Student: Which surface of the target, a CPCC family cysteine-rich protein from Streptomycetaceae, does this nanobody cover? These are the sequences, each numbered straight along its chain.

Target: MSDRYPCPCCGHRVLDAMPGSYEICPVCFWEDDGVQFRWPTIAGGANKVSLIEAQRNCQDFGACDEHGRRYVRLRPRISRSTPPGAPST

Starting nanobody: QVQLVEYGGGSVQAGGYLRLSCVASGSDFRYWSYGWYRQAPGKERELVASITVIDTITYADSVKGRFTISRDNAKNTVYLQMNSLKPEDTAVYYCAARKGSKGERFYWGQGTQVTVSS

Predicted starting complex, target first:
């Protein structure tokens, strides 16, 4: 039995591992870089934008950054799982 | 678990061409990065070409202009088109995969032999 973990960017419970796995969220395209999770203002890791900026982008247009918009599996205009700004923790 | 299977190896004359395929299973293919590596007898394995989740491509200098990597997300397949082959390209070619752009664990195929004779 496996648990799903929330994406640090969008909050959807779609990841298979705890933060730091390098898994890409299929909802918002955030790559789970443990350094950017631990230090959420750092840009230039696996993701060009910081986690803080990515969270804002996800609220604004449903992906971690503009480039990610073309790679998401489901891209509703509005997040459909956890309420905006309230990640599961 | 990810499984990678290479196809398309063989023997060709110098100046010829081959296309290698790597079929992946057990991964969310579009959110993984892939590469081709090769190892000639007595030498270390070396990167030939890689392609990231956002289609950023890197080639070894020795193959630039002759080899092309591509991916087909609908077929879960990565390709290596090898043109203008040289005897120096003789090696076992391996497909490799990793999660995202920076996943630490590499997954490897069994390899396929490419032999280029003069």
């Amino acid at each position: 039995m496996s648990d799903r973990y929330p994406c640090p960017c969008c909050g959807h419970r779609v990841l298979d591992a705890m933060p730091g796995s390098y898994e890409i969220c299929p909802v918002c395209f955030w790559e789970d870089d443990g350094v950017q999770f631990r230090w959420p203002t750092i840009a230039g890791g696996a993701n060009k934008v910081s986690l803080i900026e990515a969270q804002r982008n996800c609220q604004d247009f449903g992906a971690c950054d503009e480039h990610g918009r073309r790679y998401v599996r489901l891209r509703p205009r509005i997040s459909r799982s956890t309420p905006p700004g309230a990640p599961s923790t | 678990q990810v499984q990678l299977v290479e196809y398309g190896g063989g023997s060709v004359q110098a100046g010829g061409y081959l296309r290698l395929s790597c079929v992946a299973s057990g991964s969310d293919f579009r959110y993984w990065s892939y590469g081709w590596y090769r190892q000639a007898p007595g030498k270390e394995r070396e990167l030939v070409a890689s392609i990231t989740v956002i289609d950023t491509i890197t080639y070894a200098d020795s193959v630039k202009g002759r080899f092309t990597i591509s991916r087909d997300n609908a077929k879960n397949t990565v390709y290596l088109q090898m043109n203008s082959l040289k005897p120096e390209d003789t090696a076992v070619y391996y497909c490799a995969a990793r999660k995202g752009s920076k996943g630490e664990r590499f997954y490897w195929g069994q390899g396929t032999q490419v032999t280029v004779s003069s």

Tutor: It covers a hydrophobic patch made of the target's I24, P26, F29 and Y71, with R73 on one side and Y22, E31 and A46 on the other. CDR1 and CDR2 meet the patch, and CDR3 reaches the Y22 side. All structures and binding effects here are computed, not measured.

Student: The binder's K102, in CDR3, rests against the target's Y22 and A46, and its backbone hydrogen-bonds to E31. Would K102Y outcompete the starting design?

Tutor: No, it is predicted to lose heavily, with no reliable binding arrangement. A rigid ring may not fit where the flexible lysine lies.

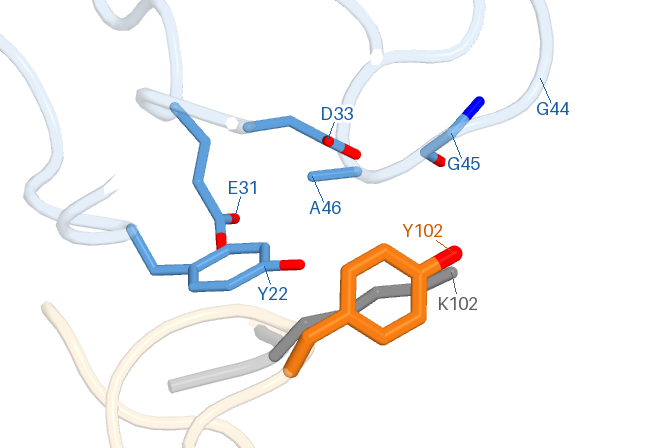
K102Y near the target's Y22, E31 and A46, with the old side chain gray, the new one orange and target residues blue. These views use one predicted model apiece and draw its polar contacts as dashes; the discussion ignores those that don't recur across predictions.

Student: Also in CDR3, G103 grazes the target's Y22 and E31, while E104 leans on Y22. Could G103N with E104G give a tighter hold?

Tutor: No, the predicted hold is far looser, and the nanobody finds no dependable placement. Either replacement could disturb the loop, since one removes a glycine and the other introduces one.

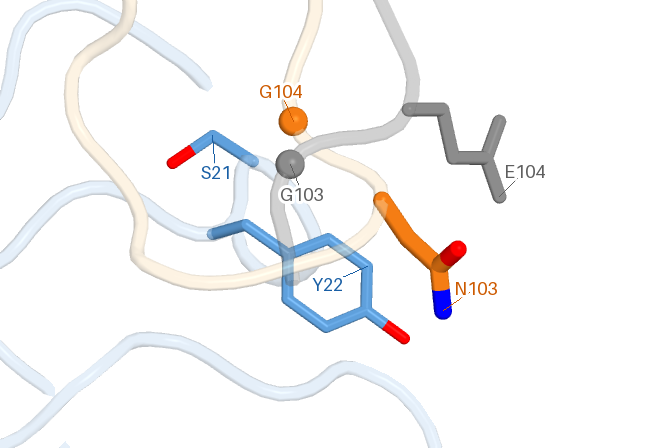
G103N and E104G beside the target's S21 and Y22.

Student: Gain, loss or no change from G103I alone, at that lightly touching glycine?

Tutor: A large predicted loss, leaving the complex uncertain. Glycine allows backbone angles and close approaches that branched isoleucine does not, and this loop may need them.

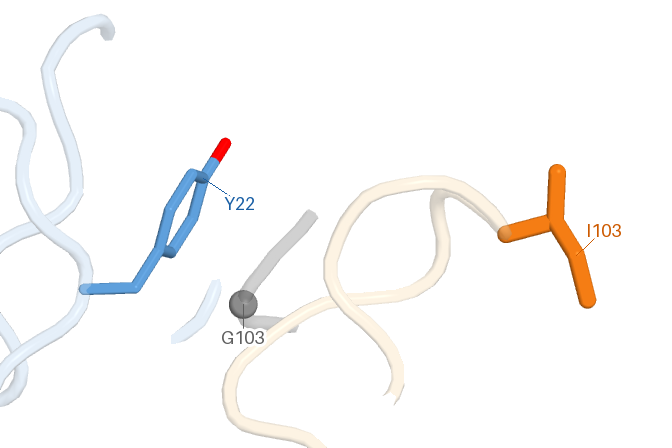
G103I, overlaid on the earlier pose, near the target's Y22.

Student: The binder's D55, in CDR2, has no lasting contact with the target. Is the D55Y candidate a better binder?

Tutor: No, it is expected to be much poorer, with no trustworthy pose. The contacts do not explain why.

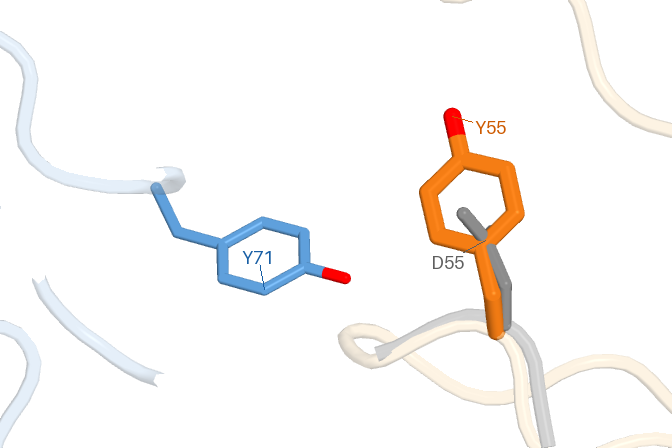
D55Y, overlaid on the earlier pose, near the target's Y71.

Student: Y31, in CDR1, sits on the target's I24, P26, F29 and Y71 and hydrogen-bonds to the backbone of Y71 and R73. The binder's S101 bonds to E31 through both backbone and side chain. Is Y31F with S101Y deleterious?

Tutor: Yes, severely in the prediction, and no clear complex emerges. Phenylalanine lacks the hydroxyl for those backbone bonds, and tyrosine may be too large at 101. Their effects cannot be separated.

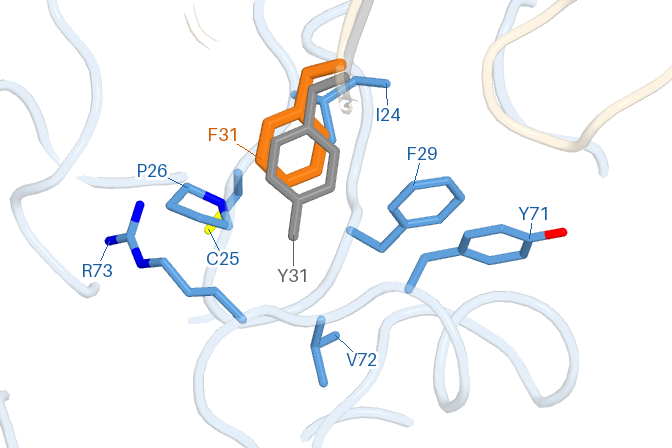
Y31F, overlaid on the earlier pose, among the target's I24, P26, F29, Y71 and R73.

Student: Y31A changes that same tyrosine, and G100L changes a CDR3 glycine that brushes the target's Y22, I24 and E31. Is the pair better, worse or a tie?

Tutor: Far worse, as computed, with no settled placement. Alanine probably leaves the hydrophobic patch uncovered, while leucine may crowd the loop.

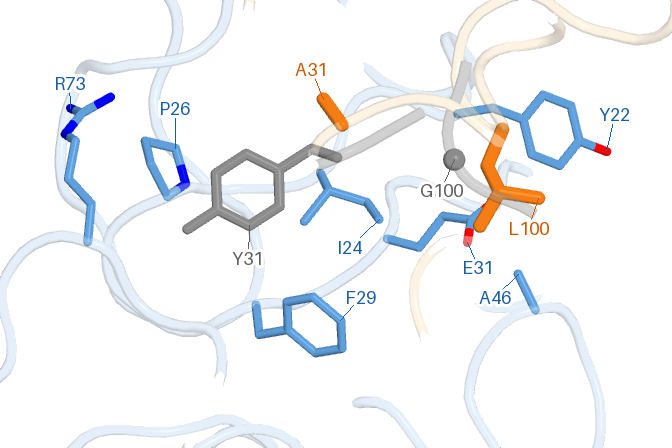
Y31A and G100L, overlaid on the earlier pose, with the target's Y22, I24, F29 and E31.

Student: Would Y31V with S101R, again at the residues on the patch and on E31, outcompete the starting design?

Tutor: No, it should lose by a wide margin, as no convincing complex is predicted. Arginine could in principle pair with the target's E31, but may need more room, and valine offers neither tyrosine's reach nor its hydroxyl.

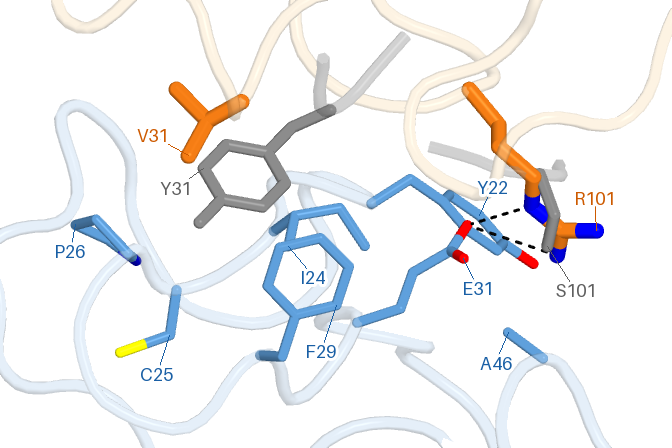
Y31V and S101R with the target's Y22, I24, F29 and E31.

Student: Could E104R, reversing the charge of the residue against the target's Y22, tighten the hold?

Tutor: Yes, a tighter hold is predicted, and this becomes the current lead. R104 still rests on Y22, while the binder's Y31 gains contact with R73 and its I54 with H67. A positive charge may suit the neighborhood of the acidic E31, though no new salt bridge appears.

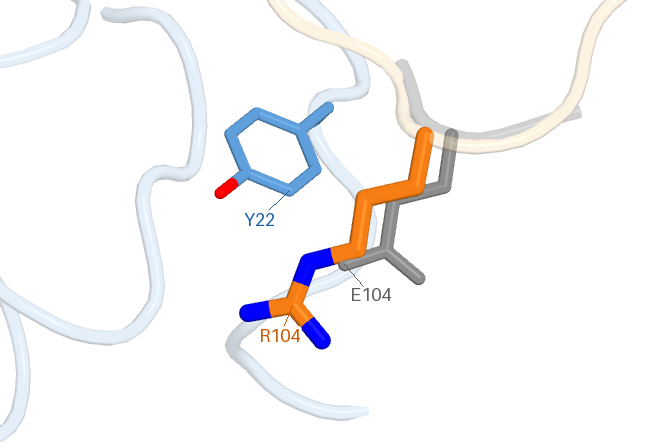
E104R beside the target's Y22.

Student: In CDR2, I54 now touches the target's F29, H67 and Y71, whereas T58 has no regular contact. Gain, loss or no change from I54T with T58E?

Tutor: Essentially no predicted change, so neither is kept. T54 holds on to F29 and Y71 but lets go of H67, and E58 stays clear of the target. Threonine's similar branched shape may be enough here.

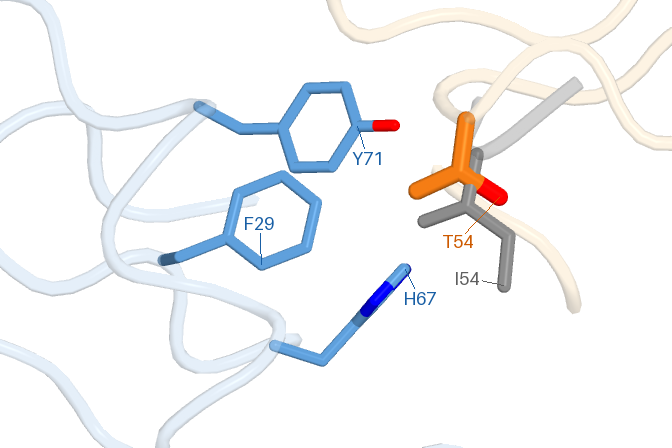
I54T with the target's F29, H67 and Y71.

Student: Next, I54T at that same spot comes with F106L, at a CDR3 residue that makes no consistent contact. Is this a better binder than the current lead?

Tutor: Yes, it is predicted to be better, and both replacements carry forward. T54 again touches F29 and Y71, L106 remains off the target, and the binder's R30 now lies against R73. The contrast with the previous candidate hints at an indirect effect of L106, but neither replacement appears alone.

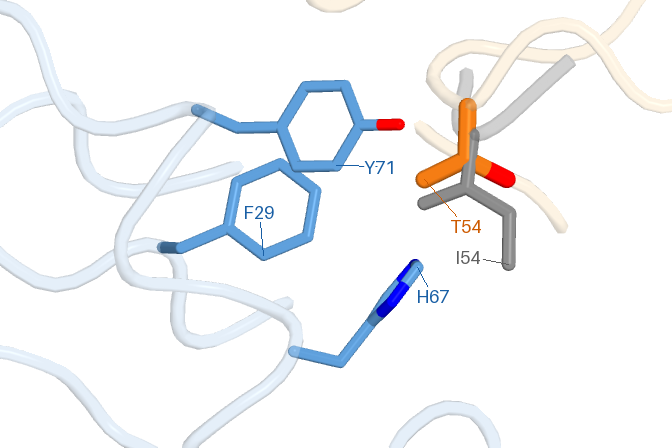
I54T alongside the target's F29, H67 and Y71.

Student: G103 still only skims the target's Y22 and E31. Is G103R deleterious?

Tutor: Yes, strongly so in the model, which yields no reliable pose. As with isoleucine, the likely trouble is losing glycine's small size or backbone freedom, whatever the new charge.

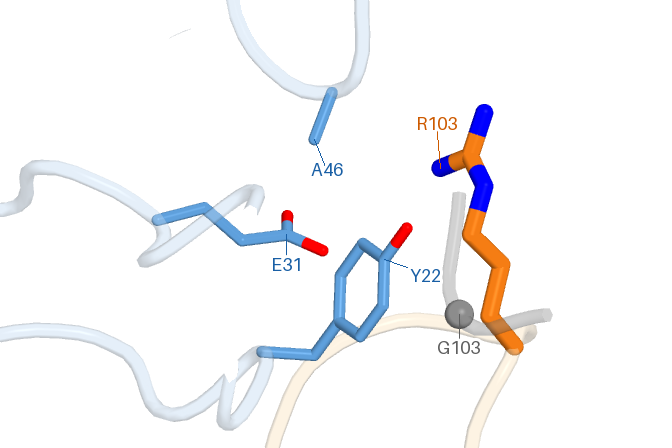
G103R near the target's Y22, E31 and A46.

Student: In CDR1, D28 forms a salt bridge with the target's R73. Y31 contacts I24, P26, F29 and R73 and keeps its backbone bonds. How would you tag D28Y with Y31Q?

Tutor: Much worse, by prediction, with the placement unresolved. The pair gives up both the charge partner for R73 and the ring on the patch, and either could matter.

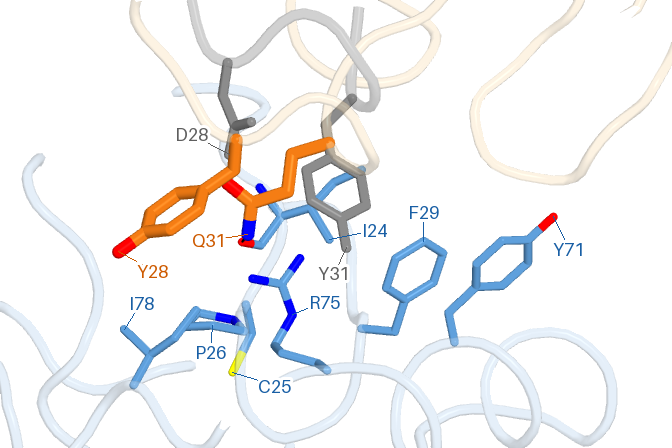
D28Y and Y31Q with the target's I24, P26, F29 and Y71.

Student: G103 and R104 each touch the target's Y22 only faintly in the current lead. Would G103L with R104M outcompete it?

Tutor: No, a heavy defeat is predicted, without a credible complex. That fits the other replacements of G103, although losing arginine's charge may contribute.

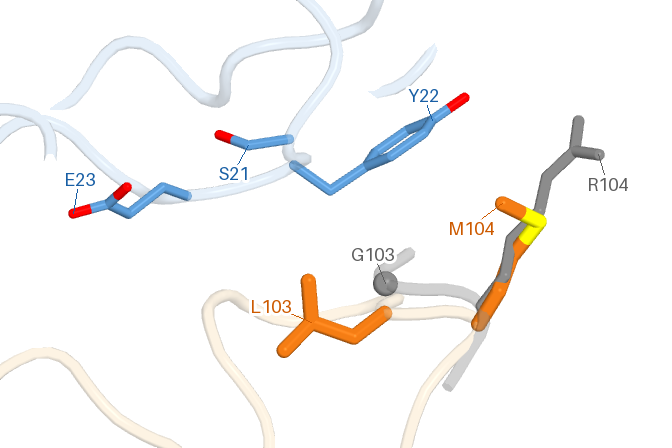
G103L and R104M by the target's S21, Y22 and E23.

Student: T54 lies on the target's F29 and Y71, and S101 bonds to E31. Could T54W with S101H give a tighter hold?

Tutor: No, the computed hold is far looser, and no firm pose remains. Both put rings where compact side chains sit, so crowding at either site is plausible.

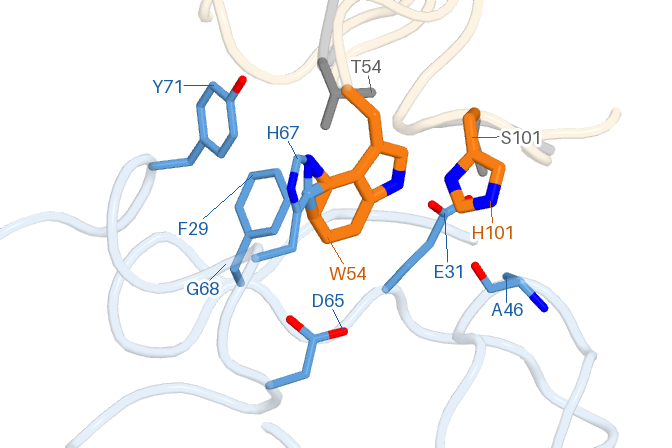
T54W and S101H with the target's F29, E31, H67 and Y71.

Student: S101 and K102 both bond to the target's E31, and K102 also contacts Y22 and A46. Gain, loss or no change from S101N with K102V?

Tutor: A predicted loss. Both new residues keep those contacts, but the binder's Y31 loses its bond to the R73 backbone, and its K99 comes away from Y22. The loop may sit a little differently, shifting the wider interface.

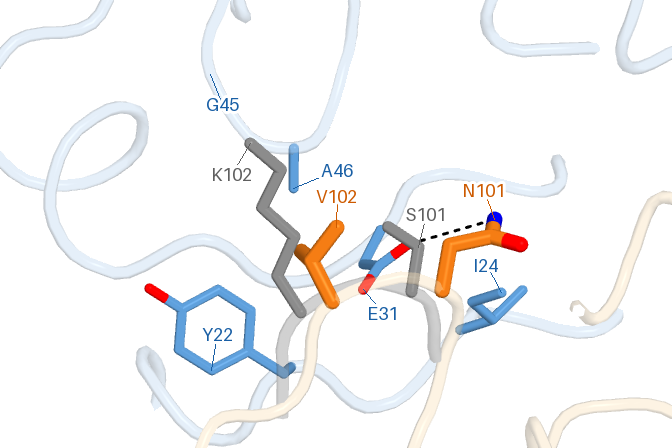
S101N and K102V with the target's Y22, E31 and A46.

Student: Does Y31D alone, replacing the ring on the patch and its bonds to the Y71 and R73 backbone, make a better binder?

Tutor: No, a far poorer one is predicted, with no dependable arrangement. This isolates position 31, where a short, charged side chain is probably a bad match for the target's I24, P26 and F29.

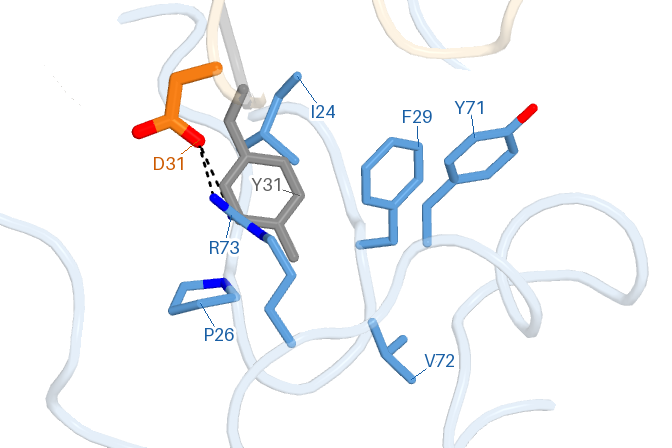
Y31D among the target's I24, P26, F29, Y71 and R73.

Student: Is D28S with Y31W deleterious, at the salt bridge to R73 and that same tyrosine?

Tutor: Yes, it is predicted to weaken binding, though a pose survives. W31 covers I24, P26, F29 and Y71 without the backbone bonds, and S28 makes no salt bridge. The binder's R30 also leaves R73, and its V53 leaves F29. A large ring seems able to cover the patch without making up for the lost polar links.

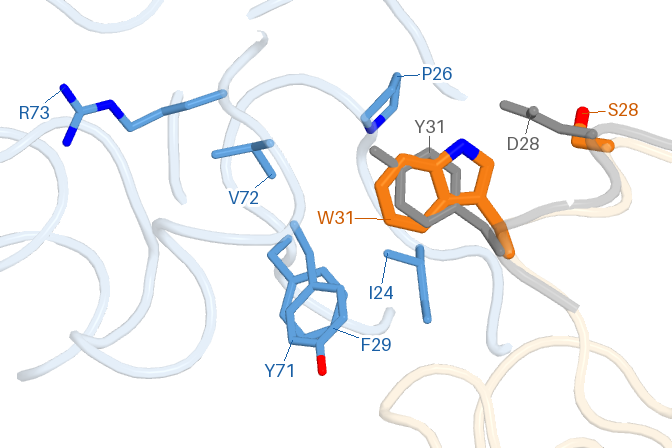
D28S and Y31W with the target's I24, P26, F29, Y71 and R73.

Student: T54 rests on the target's F29 and Y71, and G100 lightly meets Y22, I24 and E31. Is T54I with G100A better, worse or a tie?

Tutor: Far worse in the prediction, with no well-defined complex. Isoleucine fits at 54 in earlier designs, so suspicion falls on G100A, where even a methyl group may be too much. That remains an inference.

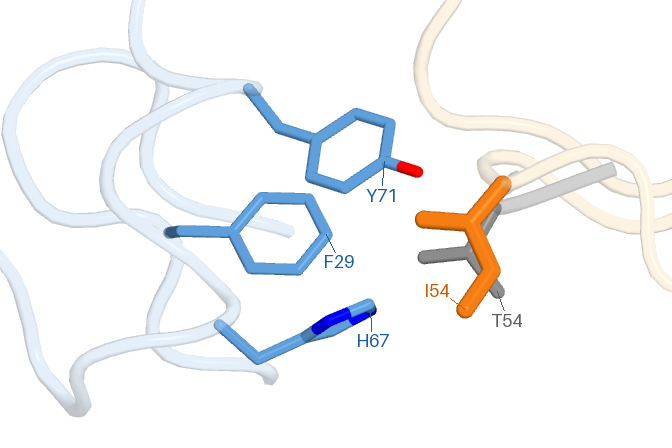
T54I, overlaid on the earlier pose, with the target's F29, H67 and Y71.

Student: In CDR1, R30 lies against the target's R73, positive beside positive. In CDR2, V53 touches I24 and F29. Would R30Q with V53P outcompete the current lead?

Tutor: Yes, the prediction is that it would, and both are kept. Q30 hydrogen-bonds to the backbone of Y71, while P53 keeps I24 but not F29. Trading repulsion for a hydrogen bond plausibly helps, and proline may stiffen CDR2, but the credit cannot be divided.

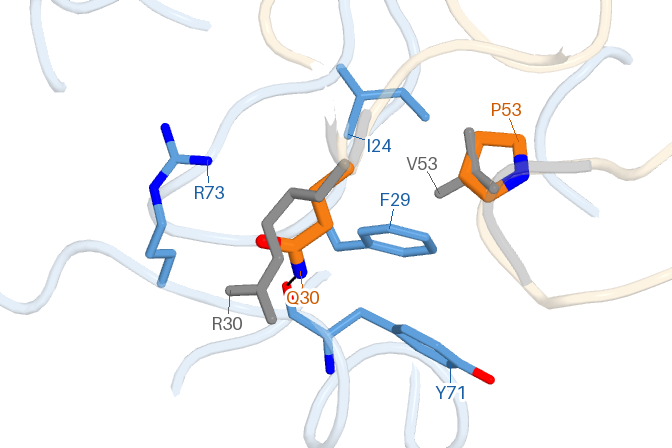
R30Q and V53P with the target's I24, F29, Y71 and R73.

Student: Which design comes out best overall?

Tutor: That last one, carrying R30Q, V53P, I54T, E104R and F106L. It is predicted to bind far better than the start, with a confidently modelled interface.

Its sequence is: QVQLVEYGGGSVQAGGYLRLSCVASGSDFQYWSYGWYRQAPGKERELVASITPTDTITYADSVKGRFTISRDNAKNTVYLQMNSLKPEDTAVYYCAARKGSKGRRLYWGQGTQVTVSS

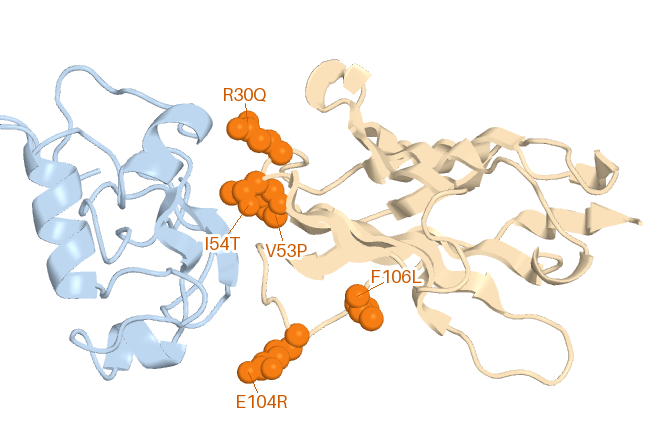
The whole final complex, with the target pale blue, the binder pale orange and side chains that differ from the start as orange spheres.

Student: What does this target want from a binder?

Tutor: The predictions favor tyrosine at binder position 31, covering the target's I24, P26 and F29 and bonding to the backbone of Y71 and R73. Around it, they favor acidic D28 paired with R73, neutral polar Q30, and compact residues at 53 and 54 against I24, F29 and Y71.

In CDR3, they favor small S101 bonding to the target's E31, K102 lying on Y22 and A46 with its backbone also bonded to E31, and K99 against Y22. Arginine is preferred to glutamate at 104.

They argue against replacing Y31 or G103, and against tyrosine at 55 or 102. With less certainty, because those replacements come in pairs, they also discourage any side chain at 100, bulk at 54 or 101, and a positive charge at 30 beside the target's R73.